# Side-chain requirements of a nanobody against a nuclear transport factor 2 family protein

The surface covered by the binder combines an acidic helix and its following loop, strands bearing aromatic and charged side chains, and polar turns. It belongs to a nuclear transport factor 2 family protein from Bacillaceae, and the binder is a 115-residue nanobody. All structures and shifts in binding described here are computational predictions, not experimental observations.

Target sequence: MIKESFHTVLIKHLDLMQNKDIIPFLQTISEQEDISVIMPNGRLISGYKDVAEFNKDWFADIDWSLSYQIIKEECTDEMGYAVVEIEYKDVDQNGNPYNKIYYLTLIFKKNNEKWLLVHDQNTFT

Starting nanobody: QLQLVESGGGLVQAGGSMRLSCAASRNINAKVRGWHRQAPGKQRELVAKIVSTVTDYADSVKGRFTISRDNTKNTVYLQMNSLKVEDTAVYYCAAFDPLEGDKYWGQGTQVTVSS

Numbering runs sequentially along each chain and follows no antibody scheme. Each round modifies the current lead, the best design up to that point.

## The aromatic patch and the acidic cluster

In round 1, the R33Y+L99D variant, set against the starting design, is predicted to be a weaker binder. In the starting design, R33 of CDR1 forms a salt bridge with target D61, while L99 of CDR3 rests against target Y88, K100, Y102 and F124. The variant cannot be placed reliably. Losing the ion pair and putting a carboxylate on a largely aromatic patch are both plausible costs, but they cannot be separated.

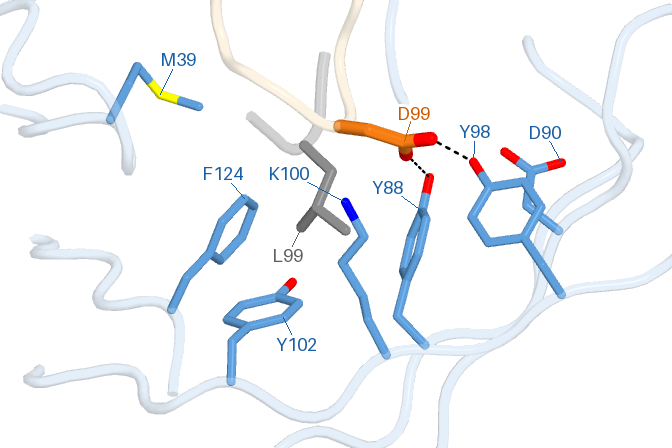
The L99D change near target Y88, K100, Y102 and F124, with the old side chain in gray, the new one in orange and target residues in blue. Throughout, dashed lines are the polar contacts of just the one model drawn; the text follows the consensus of the predictions, so the two can differ.

Once K31D is introduced in round 2, the nanobody is expected to bind more weakly. K31 of CDR1 forms salt bridges with target D61, D63 and D90. Aspartate would probably be repelled by this cluster, and no dependable binding arrangement emerges.

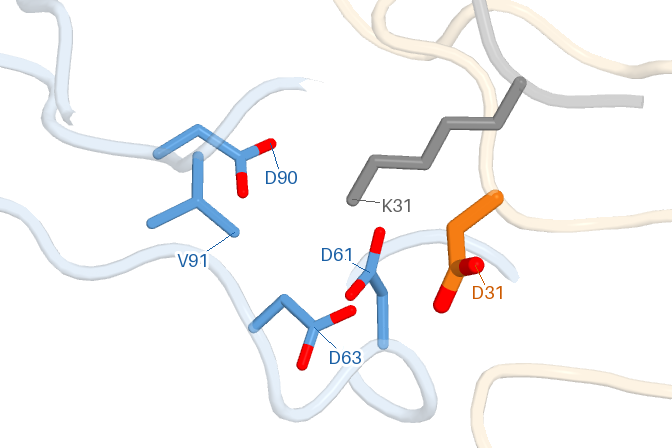
The K31D change beside target D61, D63, D90 and V91.

Relative to the current lead, N27S in round 3 makes a roughly equivalent binder in the model. This CDR1 position trades a hydrogen bond to target N94 for one to target D92. Elsewhere, backbone bonds from CDR3 to target N41 disappear and one to target R43 appears. The rearrangement brings no clear benefit, so the starting design is retained.

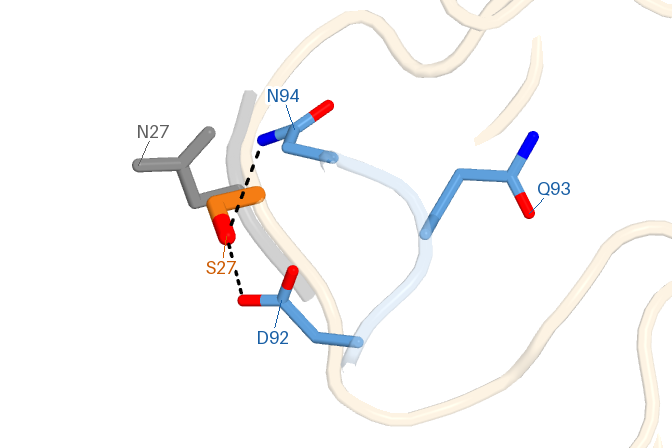
The N27S change beside target D92, Q93 and N94.

## Target R43 and the Q93 turn

In round 4, the F96L+K103E variant is predicted to engage the target far more strongly than the current lead does, and replaces it. In CDR3, F96 lies against target F54, whereas the smaller leucine only grazes target R43. Binder K103 has no stable partner, but glutamate there forms a salt bridge with R43. Matching that arginine with an opposite charge is an attractive explanation, although neither change is tested alone.

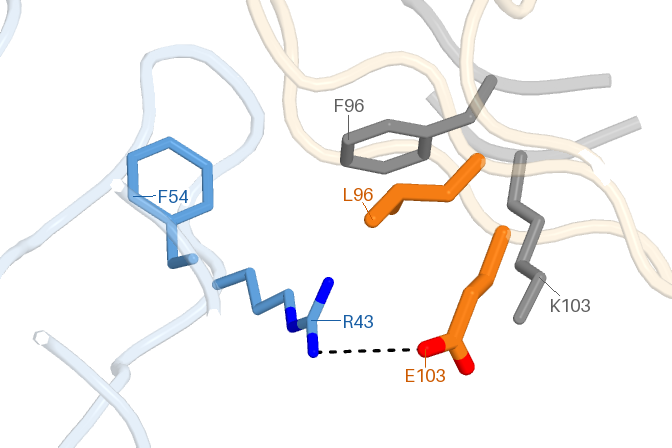
The F96L+K103E changes with target R43 and F54.

With I28R in round 5, computed binding goes up, and the change is carried forward. I28 of CDR1 makes a backbone hydrogen bond to target Q93, while arginine merely brushes target D92 and Q93. These local contacts do not explain the gain. It may arise elsewhere, as binder N29, S52 and D102 settle against target Y98, I62 and N41, respectively.

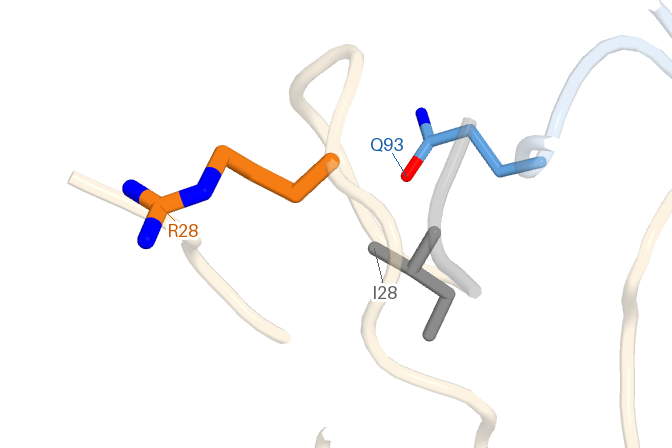
The I28R change near target Q93, with the earlier binder superimposed on the new pose.

## The helix face and the N41 loop

Round 6 sets V51K+D102H against the current lead, and the predicted advantage lies heavily with the lead. V51 of CDR2 fits against target D57, A60 and D61, and D102 of CDR3 hydrogen-bonds to target N41. The variant has no reliable placement. Lysine may be too long for the valine's site despite the nearby acids, or histidine may disturb the N41 contact.

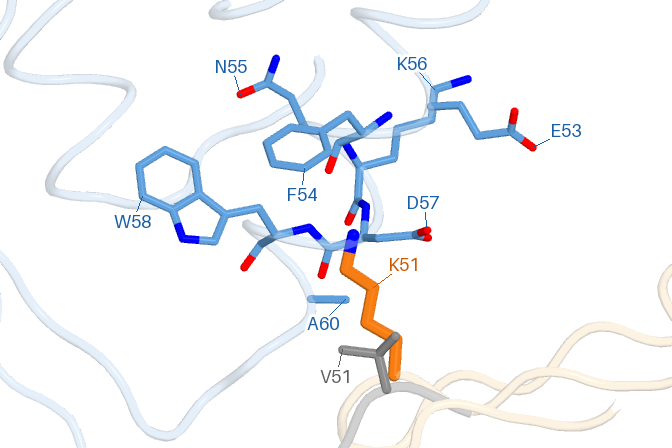
The V51K change near target E53, D57, W58 and A60, with the variant superimposed on the earlier design's pose.

The R28N+E100T variant of round 7, set against the current lead, is modelled as a stronger binder, and both changes are adopted. Binder N28 replaces the arginine's glancing contacts with a main-chain hydrogen bond to the backbone of target Q93. In CDR3, T100 keeps the glutamate's contact with target F124 and its backbone pairing with target N41, and adds further hydrogen bonding to N41. Shorter side chains may let either loop seat better.

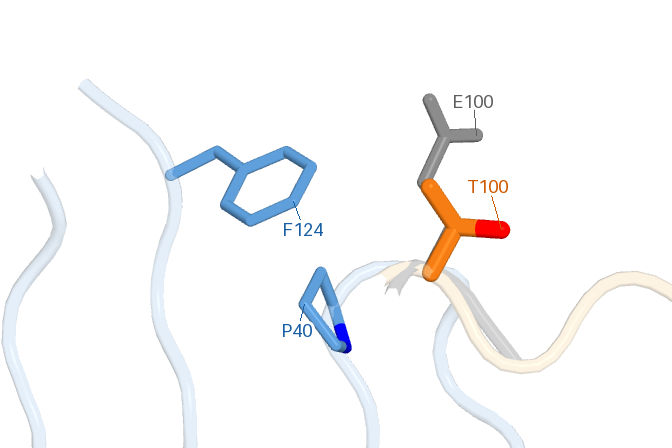
The E100T change beside target P40 and F124.

Once S52N+L96F is introduced in round 8, predicted binding becomes weaker. Asparagine in CDR2 preserves the serine's hydrogen bond and packing with target I62, and the restored phenylalanine again meets target F54. However, binder V51 loses target D57 and binder V54 loses target A60. CDR2 may sit less snugly on the helix, though neither change can be singled out.

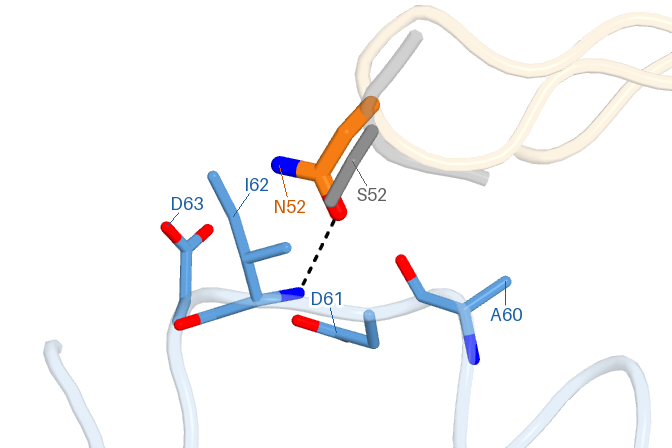
The S52N change beside target A60, D61, I62 and D63.

Relative to the current lead, P98W in round 9 yields a binder of about the same computed strength, and is not kept. The CDR3 proline only skims target M39, F54, W58 and Y88. Tryptophan lies against target F54, D57, W58 and D61 and hydrogen-bonds to D61, while binder K49 loses its packing against D57. The cost of accommodating the ring may offset its wider contact.

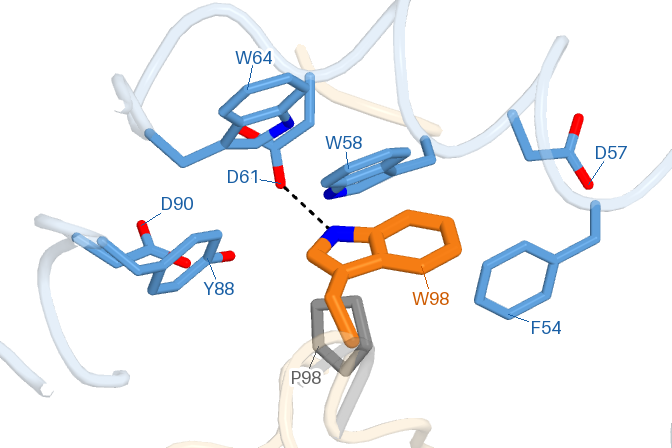
The P98W change among target F54, D57, W58, D61 and Y88.

## CDR1 between target D61 and Q93

In round 10, the K31W variant is predicted to engage the target far less strongly than the current lead does. Tryptophan still touches target D61 but cannot reproduce the lysine's salt bridges to target D61 and D90. Binder K49 and V51 also lose packing along the helix. Bulk appears to be no substitute for positive charge here.

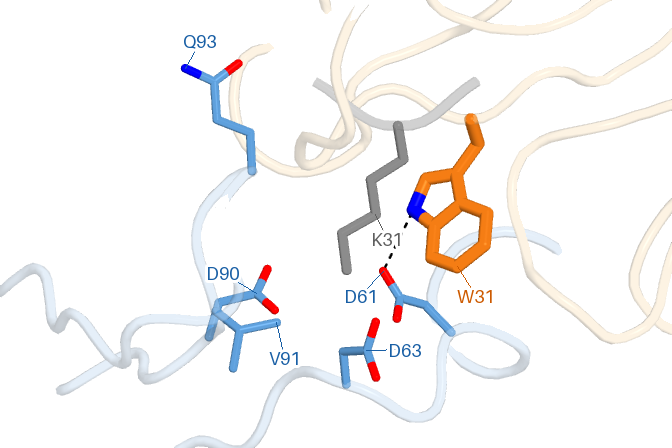
The K31W change near target D61, D63, D90 and Q93.

With K31H+E103Y in round 11, modelled binding goes down sharply. Binder H31 hydrogen-bonds to target D61 and binder Y103 leans on target R43, but the salt bridges at both positions are gone and the nanobody shifts. Histidine is mostly uncharged at neutral pH, so each change probably gives up an electrostatic attraction.

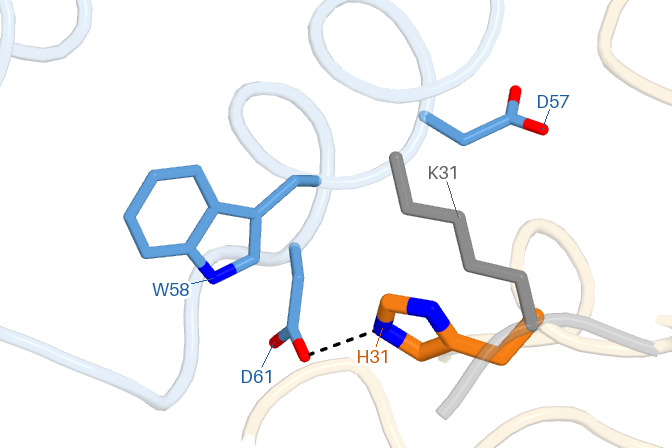
The K31H change near target D57, W58 and D61, with the earlier binder superimposed on the new pose.

Round 12 compares A30Q+K31Q with the current lead, and the prediction favors the lead by a wide margin. Binder A30 has no stable contact, whereas Q30 reaches target D57 and A60 in a displaced pose. Binder Q31 retains only a marginal contact with target D61. The added packing apparently cannot make up for the missing salt bridges.

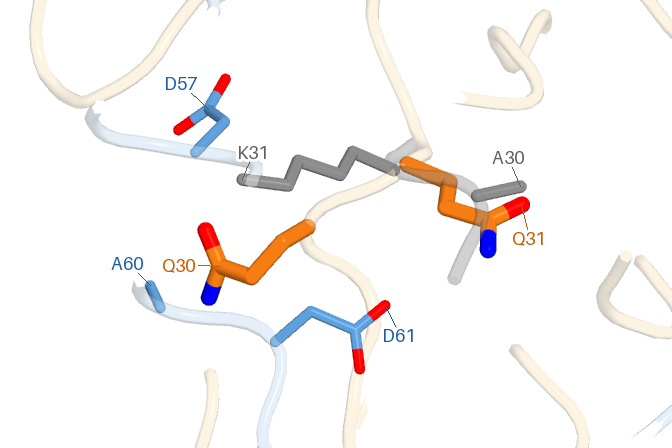
The A30Q+K31Q changes near target D57, A60 and D61, with the earlier binder superimposed on the new pose.

The A30L variant of round 13, set against the current lead, is a weaker binder by prediction. Neither alanine nor leucine contacts the target steadily, so the effect is probably indirect. The larger side chain may reshape CDR1: binder N28 loses its backbone bond to target Q93, and binder N29 leaves target Y98 for V91 and D92.

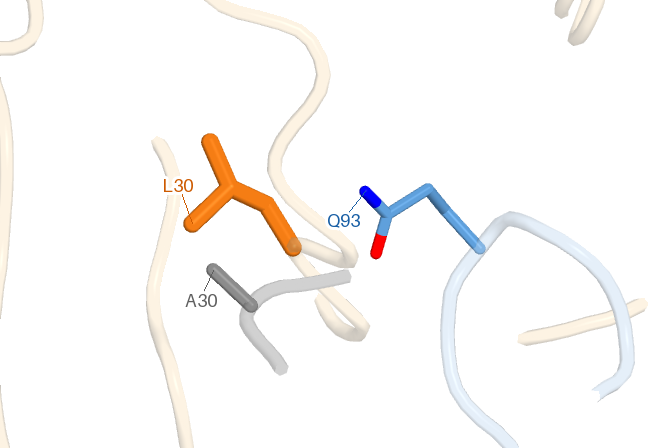
The A30L change near target Q93.

Once N28I is introduced in round 14, the modelled binder becomes neither clearly tighter nor weaker, and asparagine stays. Isoleucine gives up the backbone bond to target Q93 and scarcely reaches that residue. Binder P98 gains packing against target F54 and W58, which may compensate.

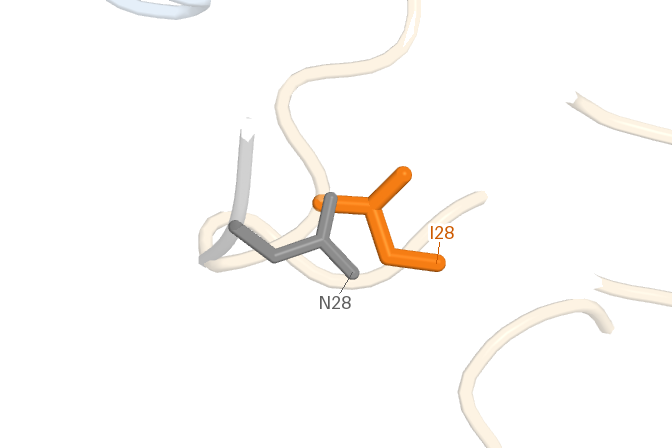
The N28I change, with the earlier binder superimposed on the new pose and no target residue near enough to draw.

Relative to the current lead, K31H alone in round 15 makes a far poorer predicted binder. Histidine only grazes target D61, the salt bridges to target D61 and D90 vanish, and the pose moves. This change is therefore sufficient for a large loss like that of round 11, leaving the effect of E103Y unresolved.

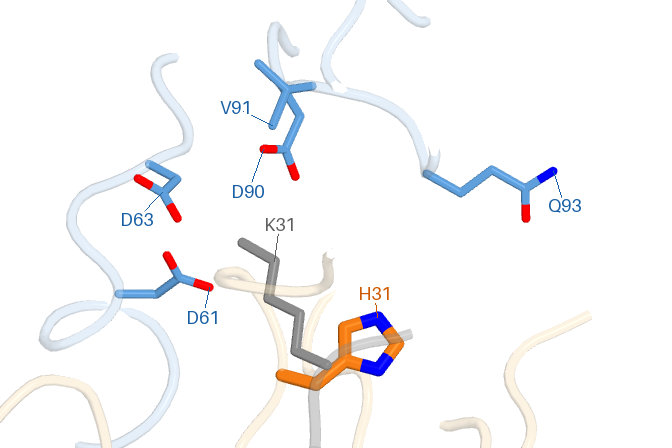
The K31H change near target D61, D63, D90 and Q93.

## Backbone pairing at target Q93 and N41

In round 16, the N28S variant is expected to engage the target more strongly than the current lead does, and takes its place. Serine keeps the backbone pairing with target Q93 and adds hydrogen bonds to the same residue. Neighboring binder N27 gains bonds to the backbone of target Q93 and N94. A small hydroxyl side chain may let CDR1 fit this turn more closely.

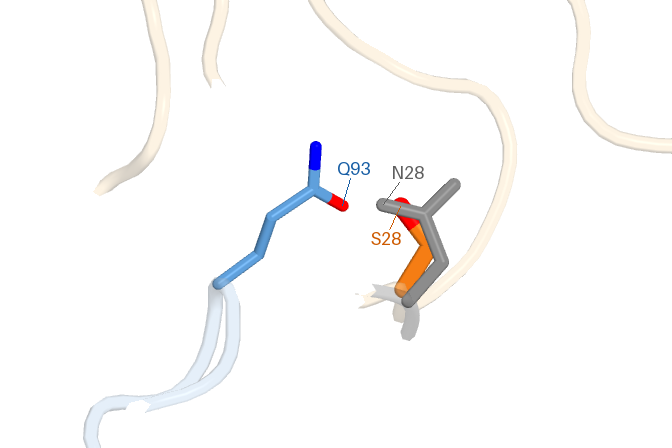
The N28S change beside target Q93.

With T100N in round 17, predicted binding stays about level, and threonine is retained. Both residues touch target F124 and pair with the backbone of target N41. Asparagine's additional backbone bonding to N41 brings no evident benefit, suggesting that either compact polar residue serves.

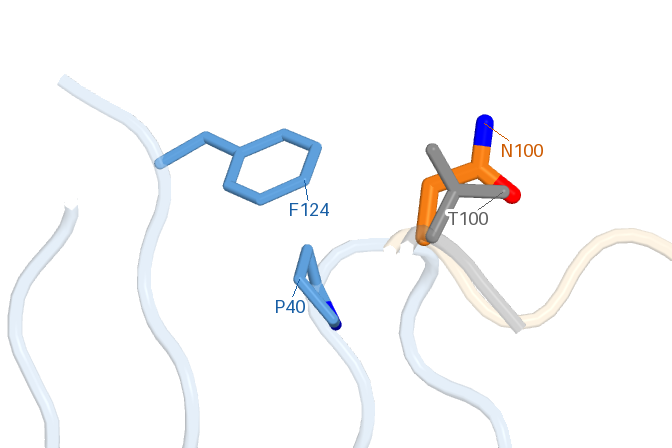
The T100N change beside target P40 and F124.

## The interface as a whole

The best design overall comes from round 16. It carries I28S+F96L+E100T+K103E relative to the start and is predicted to bind far more strongly, with a confidently modelled interface.

Final nanobody: QLQLVESGGGLVQAGGSMRLSCAASRNSNAKVRGWHRQAPGKQRELVAKIVSTVTDYADSVKGRFTISRDNTKNTVYLQMNSLKVEDTAVYYCAALDPLTGDEYWGQGTQVTVSS

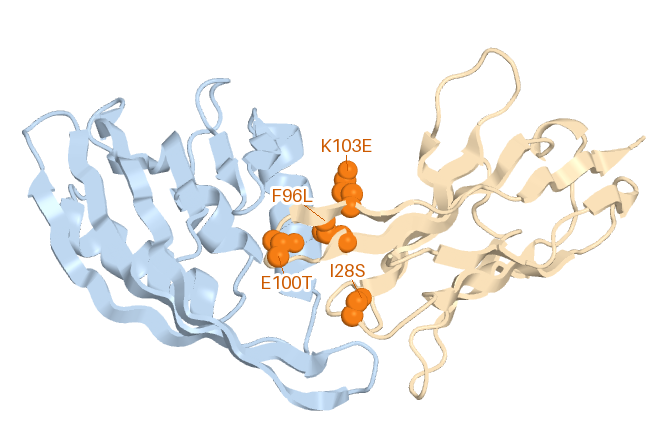
The final complex, with the target in pale blue, the binder in pale orange and side chains that differ from the start as orange spheres.

The predictions most clearly favor lysine at binder position 31, facing target D61 and D90. Every variant with an acidic, aromatic or neutral polar residue there fares worse. Nearby, they favor serine at binder position 28 against target Q93, and alanine over leucine at position 30.

Other preferences rest on paired changes and are less certain. In CDR3, the predictions favor L96 together with an acidic E103 opposite target R43, hydrophobic L99 on the aromatic patch, and a compact polar residue at position 100, which joins binder D102 in bonding to target N41. In CDR2, they favor retaining the small V51 and S52 against the helix and its following loop. On this evidence, a design should preserve its charge pairs and backbone hydrogen bonds, avoid crowding CDR1, and not assume that extra contact, such as that from tryptophan at position 98, improves predicted binding.